The target is the S23 ribosomal protein from Tannerella.

Target sequence: MSREIRTHKDLLVWQQGMELVVLVYRMTWTFPKYEIYALSNQMQRAAVSIPTNVAEGFGRRGRQELVQFLYIALGSASEVETLLIIAERLNYINHESFRKTEELLDNIIRMIGGLIRSIKQKE

Starting binder: GDSEEAKEEIEEIIEEMEEMLEEYEEKINLDSPRGREMLAAAKAGLAKAIGFIEKLLEDEDFDNPSDRDAILAAAERLHETFAKLIELFAAKHS

In silico complex, binder last:
Amino acid sequence: MSREIRTHKDLLVWQQGMELVVLVYRMTWTFPKYEIYALSNQMQRAAVSIPTNVAEGFGRRGRQELVQFLYIALGSASEVETLLIIAERLNYINHESFRKTEELLDNIIRMIGGLIRSIKQKE
Amino acid sequence: GDSEEAKEEIEEIIEEMEEMLEEYEEKINLDSPRGREMLAAAKAGLAKAIGFIEKLLEDEDFDNPSDRDAILAAAERLHETFAKLIELFAAKHS
Repeated sequence: MSREIRTHKDLLVWQQGMELVVLVYRMTWTFPKYEIYALSNQMQRAAVSIPTNVAEGFGRRGRQELVQFLYIALGSASEVETLLIIAERLNYINHESFRKTEELLDNIIRMIGGLIRSIKQKE
Repeated sequence: GDSEEAKEEIEEIIEEMEEMLEEYEEKINLDSPRGREMLAAAKAGLAKAIGFIEKLLEDEDFDNPSDRDAILAAAERLHETFAKLIELFAAKHS
């Protein structure tokens, strides 16, 4: 007898969030070493927070709790976006890597916002 | 009401972030090319963070108390991130 588990792994926003984490880790490996405990760490933690909070919210039973975790994920996505711009301005990343990552991040932000709206549409 | 109070708190967060940048600008050595580069990066980052917070103020419905708290926390997270960044910039460039 087998059990099929429907989980956050089926969510496009989670999948793209995981993709963003990989991009941020690869990107920050090229930053100056003195950034390890500064900009690199902040970007990595913020990026991980996105799929983590999406997953946590999806595992909860209430719509209110789900929305709360989605707002946390949204704030983390904005944090990554802010730090990405800073890193680009400091010449830590090239324009093509910046554009690719920002496009993915913009998609994630829109999907999280859409999920929040969808959950609250009964208002 | 409570919705307006939450919005006012978020607007105060924006003001605090702007003040942090102004204080940083007063301390930094603008004769240094690296100092100018770091200030430009901080300004660009602040503009993006404020844009996000202003979008929250414009787009979100502040009727649900739990949602208000989460939205405020998202804005406070950006404030803390920016504050930490400015602190690191000031330490590194002094």

All structures and outcomes here are predicted by computation, and none comes from an experiment.

## Mutant 1: A70I

The starting binder is the current lead, and its A70, in helix 3, rests against target Q68 and Y71. A70I leaves it a much weaker predicted binder. No reliable bound structure emerges, so there are no new contacts to inspect. Probably the branched isoleucine cannot fit where a methyl group sat.

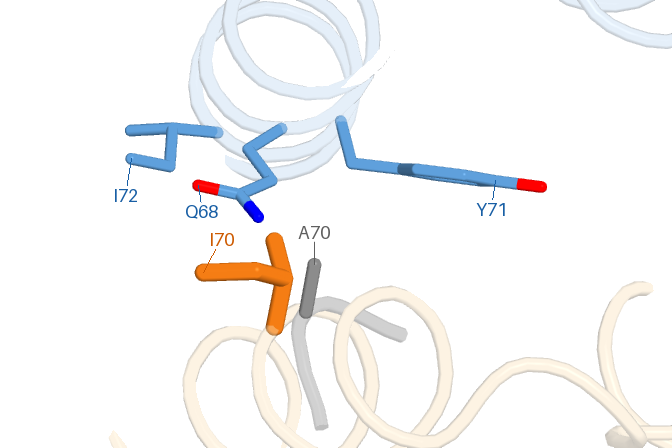
A70I with target Q68, Y71 and I72, showing the old side chain in gray, the new one in orange and target residues in blue. In every panel, a dashed line is a polar contact in that particular model; a bond that most other predictions lack is treated as absent in the text.

## Mutant 2: D61F

Binder D61 lies in the loop between helices 2 and 3, where it only grazes target K120. All told, the D61F variant is predicted to bind far more weakly. The model finds no convincing way to dock it, which leaves the cause unclear.

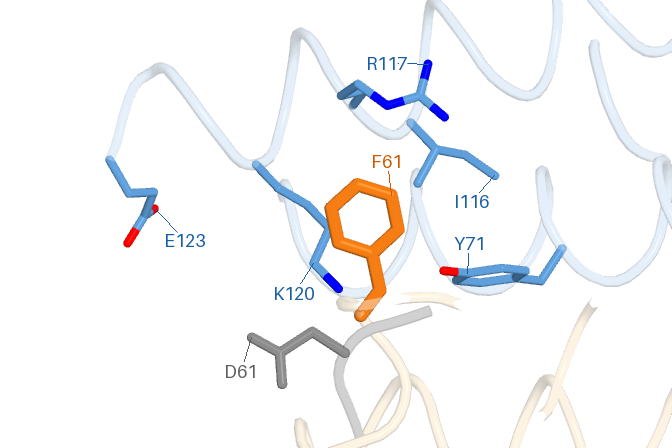
D61F with target Y71, I116, R117, K120 and E123.

## Mutant 3: F82L

Binder F82, in helix 3, has no consistent contact with the target. The F82L variant's predicted grip is about as tight as before. The leucine meets target T82 and binder L85 reaches target L39, while binder E37 slips off target L90. These small shifts may cancel, and the current lead stays.

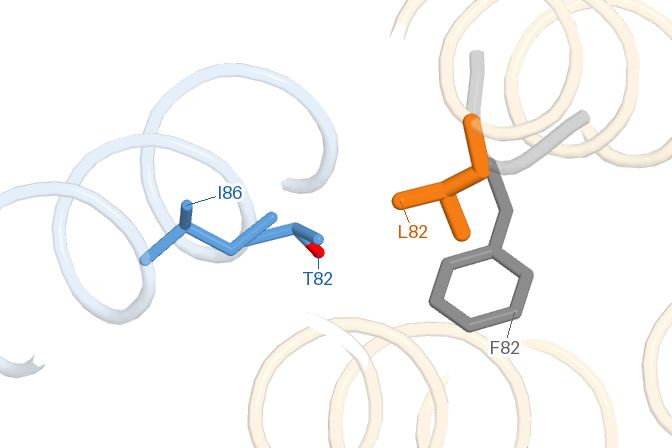
F82L with target T82 and I86.

## Mutant 4: A41Y

Binder A41, in helix 2, sits against the hydrophobic target residues I86 and L90. Put simply, A41Y is expected to make this binder stick far less tightly. The complex cannot be modelled with confidence. An alanine between closely packed helices often has little spare room, so the tyrosine ring likely forces the surfaces apart.

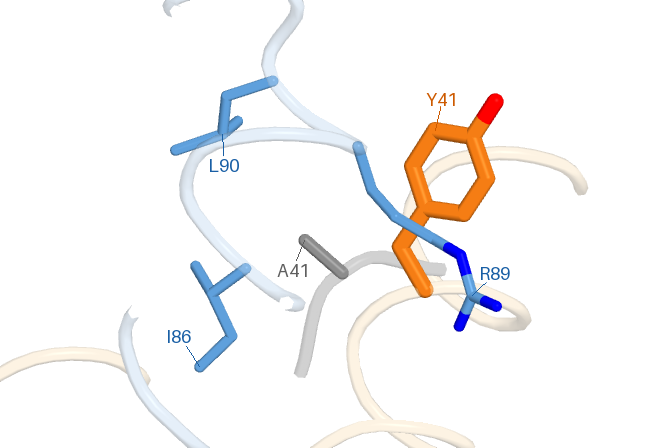
A41Y with target I86, R89 and L90.

## Mutant 5: G45A

One turn along binder helix 2, G45 brushes target T82, I85 and I86. G45A leaves the design a much weaker binder in the prediction.

The new methyl touches target I86, as does binder F89. However, binder A41 loses target L90, binder A44 loses target R89, and binder R34 loses its hydrogen bond to target Y92. Alanine normally suits a helix better than glycine, but here even a methyl seems to act as a wedge.

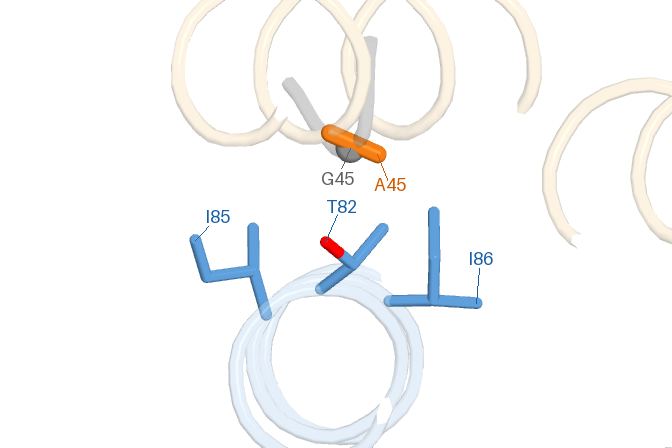
G45A with target T82, I85 and I86.

## Mutant 6: K48N

Binder K48, in helix 2, lies against target E81 and I85 and forms a salt bridge with that glutamate. Overall, the K48N variant is computed to bind about as well as the current lead. Asparagine keeps the packing and trades the salt bridge for a hydrogen bond to target T82, apparently an even exchange. The lysine stays.

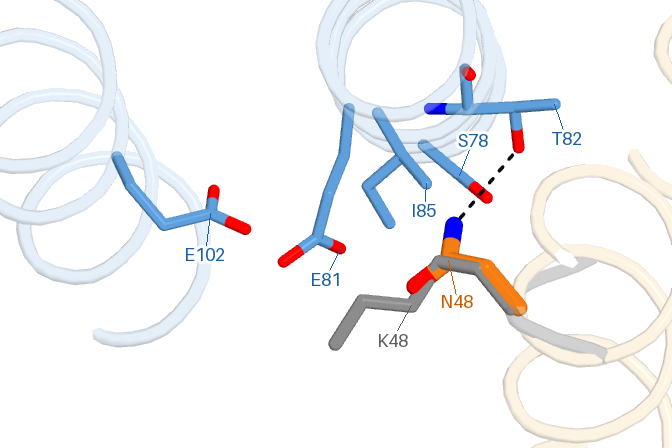
K48N with target S78, E81, T82, I85 and E102.

## Mutant 7: R77K

Binder R77, in helix 3, contacts target S76 and makes a salt bridge with target E79. The R77K variant's modelled grip is essentially no tighter or looser. Lysine still lies against target E79 but has neither the salt bridge nor the serine contact, suggesting that neither is critical. The current lead keeps arginine.

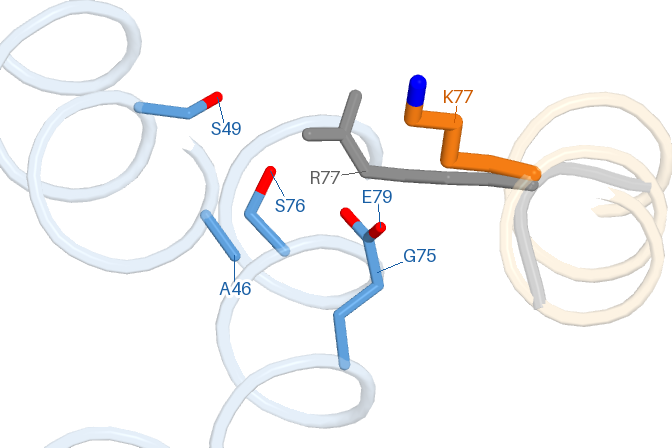
R77K with target A46, S49, G75, S76 and E79.

## Mutant 8: E60A

E60, in the binder's loop, leans on target Y71 and hydrogen-bonds to it. In short, E60A is predicted to make this binder stick less tightly. Alanine hardly reaches the tyrosine, and binder E37 loses target L90. Binder L56 moves against target Y71, but a nonpolar contact presumably cannot make up for the glutamate's hydrogen bond.

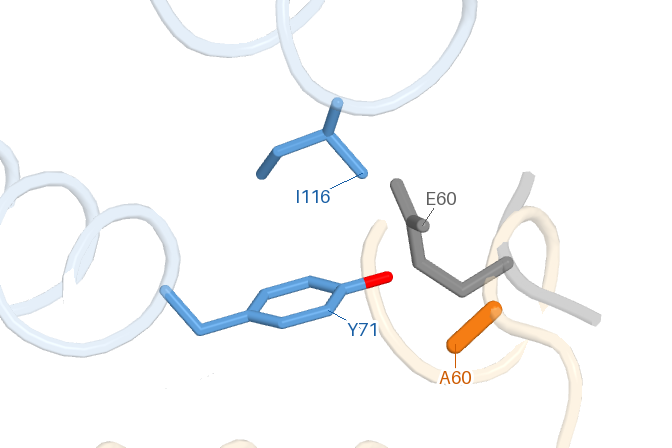
E60A with target Y71 and I116.

## Mutant 9: L88I

Binder L88, late in helix 3, touches target A38 in a loop. L88I leaves the design a roughly equal predicted binder. Isoleucine makes the same contact, although binder E37 comes off target L90. The site seems indifferent to how the side chain branches, and the current lead is unchanged.

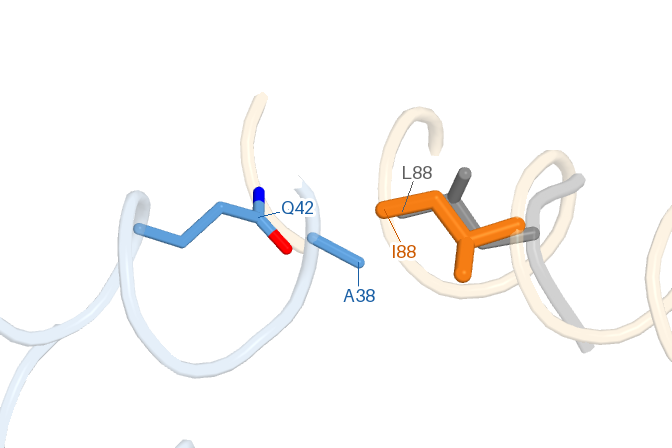
L88I with target A38 and Q42.

## Mutant 10: D67W

Binder D67, early in helix 3, touches target Y71 and forms a salt bridge with target K120. All told, the D67W variant is expected to bind much more weakly.

Tryptophan spreads across target Q64, V67, Y71, K120 and E123 and hydrogen-bonds to the backbone of target Q64. Binder N64 also bonds to that glutamine, while binder E37 loses target L90. The broader contact probably fails to repay the lost charge pair and the cost of fitting a large ring.

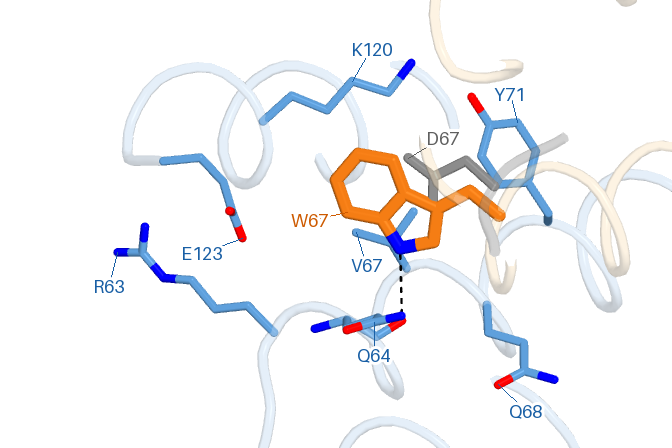
D67W with target R63, Q64, V67, Q68, Y71, K120 and E123.

## Mutant 11: N64D

Binder N64, in the loop, makes only glancing contact with target Q64. The N64D variant's predicted grip is looser than before. Aspartate is just as marginal a contact, yet far away binder K92 loses its salt bridge to target E35 and binder E37 loses target L90. The local contacts do not explain the drop.

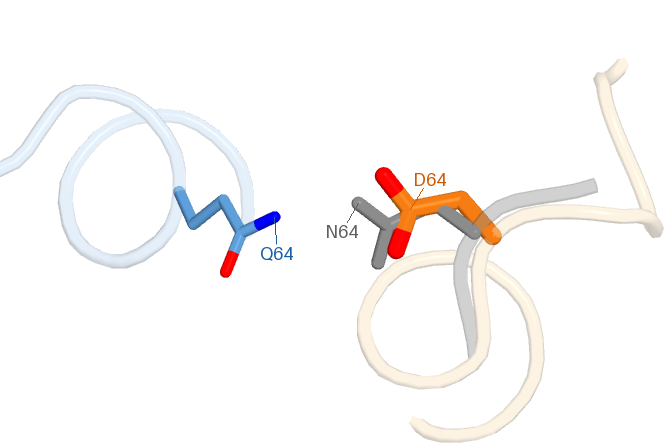
N64D with target Q64.

## Mutant 12: L78Q

Binder L78, midway along helix 3, packs against target S78 and E79. Put simply, L78Q makes this binder stick more tightly in the model, and it becomes the current lead.

Glutamine hydrogen-bonds to target S78 and to the backbone of target G75. Binder T81 gains a backbone hydrogen bond with target Q42, while binder D67 comes off target Y71. Leucine was covering polar groups it could not pair with, so an amide of similar size likely suits this patch better.

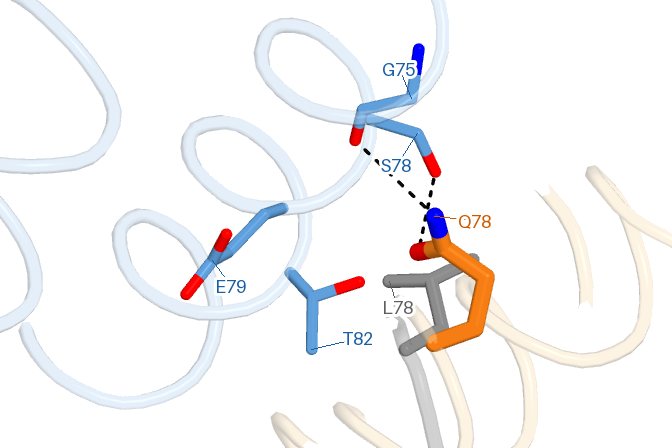
L78Q with target G75, S78, E79 and T82.

## Mutant 13: L88N

In the current lead, which carries L78Q, binder L88 still rests on target A38. L88N leaves the design a stronger predicted binder, so the current lead now has L78Q+L88N.

Asparagine touches the same alanine and adds no hydrogen bond to the target, so the contacts offer no explanation. Since isoleucine was neutral earlier, one possibility is that this spot near the interface edge prefers a polar group to either hydrophobic one.

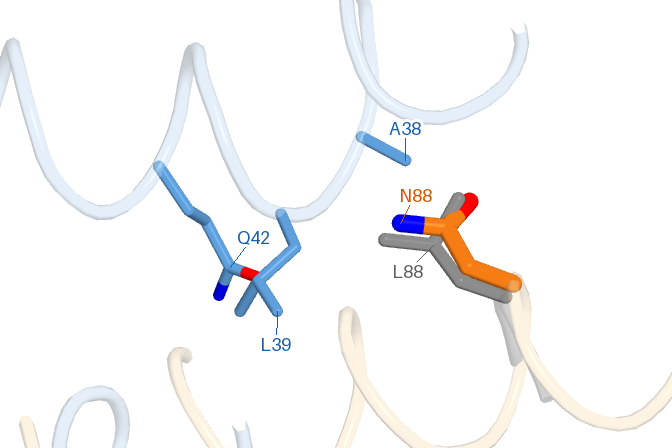
L88N with target A38, L39 and Q42.

## Mutant 14: I53F

Binder I53, in helix 2, makes no lasting contact with the target. Overall, the I53F variant is computed to bind far more weakly.

Phenylalanine does not engage the target either, but helix 3 contacts rearrange. Binder D67 moves from target K120 to Y71, and binder S66 stops packing against target Q64. Binder R77 leaves target G75 and bonds to target S49, while binder Q78 touches target E79. The ring may disturb the binder's own packing and so distort its binding face.

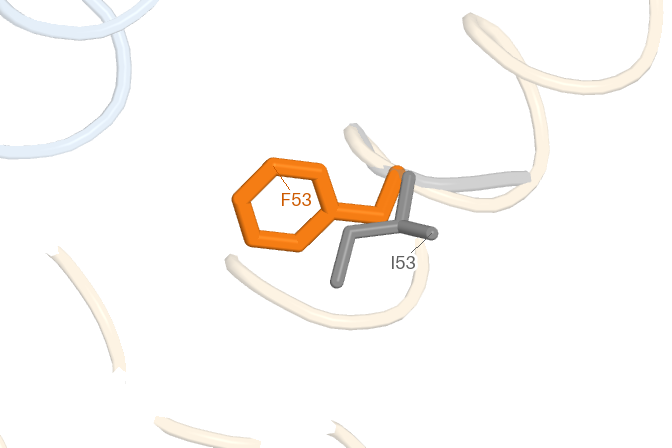
I53F, with no target residue close enough to be drawn.

## Mutant 15: E37D

Binder E37, in helix 2, rests on target L90 and hydrogen-bonds to target N91. The E37D variant's predicted grip is about the same as before. The shorter aspartate only skims the leucine and drops the hydrogen bond, so these contacts appear to contribute little. The current lead keeps glutamate.

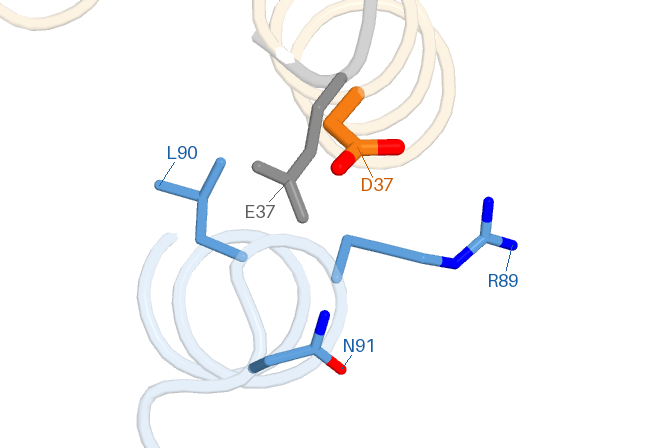
E37D with target R89, L90 and N91.

## Mutant 16: E60R

Binder E60 still packs against and hydrogen-bonds to target Y71 in the current lead. In short, E60R is predicted to make this binder stick much less tightly.

Arginine finds no stable partner on the target. Binder D59 and D61 bond to target Y71 instead, binder D67 shifts its packing from target K120 to Y71, and binder E37 loses target L90 and N91. As with alanine, the glutamate's hold on the tyrosine is gone, and a positive charge near target K120 may add to the penalty.

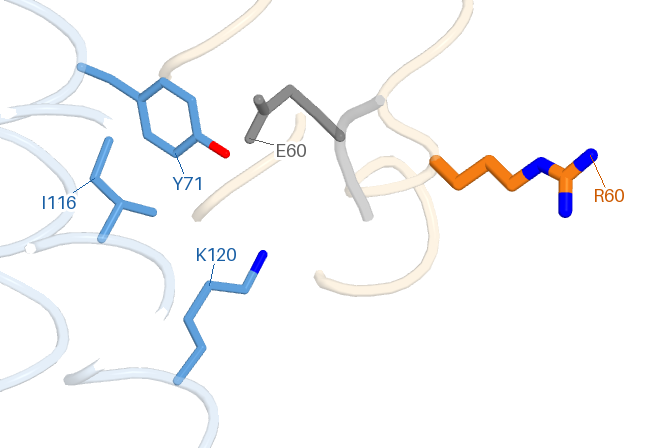
E60R with target Y71, I116 and K120.

## Mutant 17: D61F

This replacement is now made on the L78Q+L88N background, where binder D61 again only grazes target K120. All told, the variant is expected to bind about as well as the current lead, and it is not carried forward.

Phenylalanine settles against target I116, R117 and K120. Binder D59 takes over target Y71 from binder E60, and binder S66 loses its hydrogen bond to target Q68. The new packing may just offset those losses. The same replacement cost the starting binder heavily, so its effect seems to depend on the background.

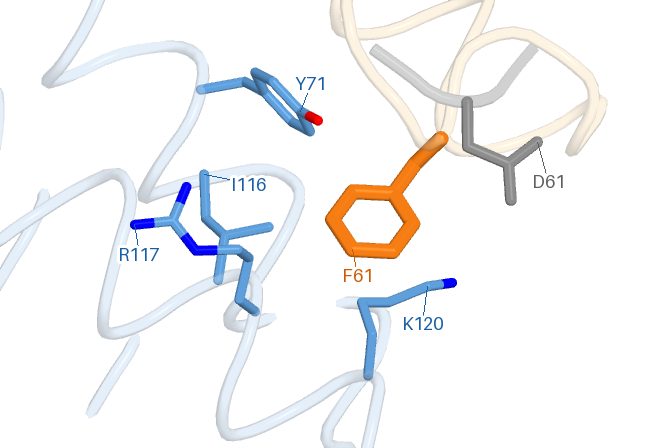
D61F with target Y71, I116, R117 and K120.

## Mutant 18: S66A

Binder S66, near the start of helix 3, touches target Q64 and hydrogen-bonds to target Q64 and Q68. S66A leaves the design about as good a binder in the prediction. Alanine retains only the packing against target Q64. The hydrogen bonds may be worth little because water can supply similar ones, and the current lead keeps serine.

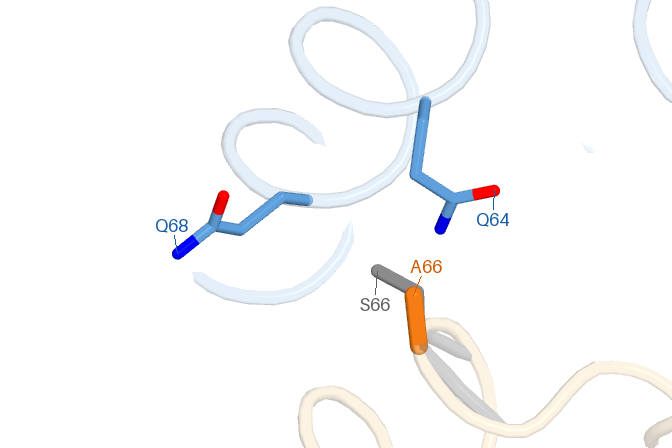
S66A with target Q64 and Q68.

## What the predictions favor

The best design is L78Q+L88N. It has a confidently modelled interface and is predicted to bind far better than the starting binder.

Final binder: GDSEEAKEEIEEIIEEMEEMLEEYEEKINLDSPRGREMLAAAKAGLAKAIGFIEKLLEDEDFDNPSDRDAILAAAERQHETFAKLIENFAAKHS

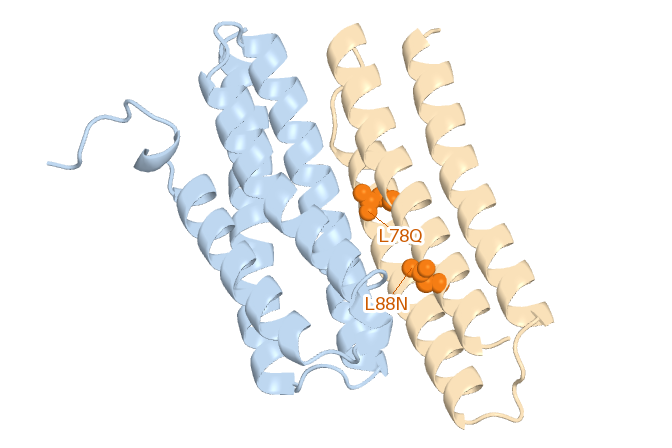
The whole final complex, with the target in pale blue, the binder in pale orange and the side chains that differ from the start as orange spheres.

The predictions favor small side chains where the helices meet closely: binder A41 and G45 by target I86, and binder A70 by target Q68 and Y71. Binder F52, I71, L85 and F89 supply hydrophobic packing, though none was varied.

Polar parts of the target favor matching partners. That means glutamine at binder position 78 for target G75 and S78, glutamate at 60 for target Y71, and aspartate at 67 for target K120. Asparagine is also preferred at binder positions 64 and 88, for less clear reasons. Binder positions 37, 48, 66, 77 and 82 tolerate the replacements tried.

The changes to avoid are extra bulk at binder positions 41, 45 and 70, a large ring at 53 or 67, and alanine or a reversed charge at 60. Covering more of this target does not by itself improve predicted binding, which appears to depend on a close fit and well-paired polar groups.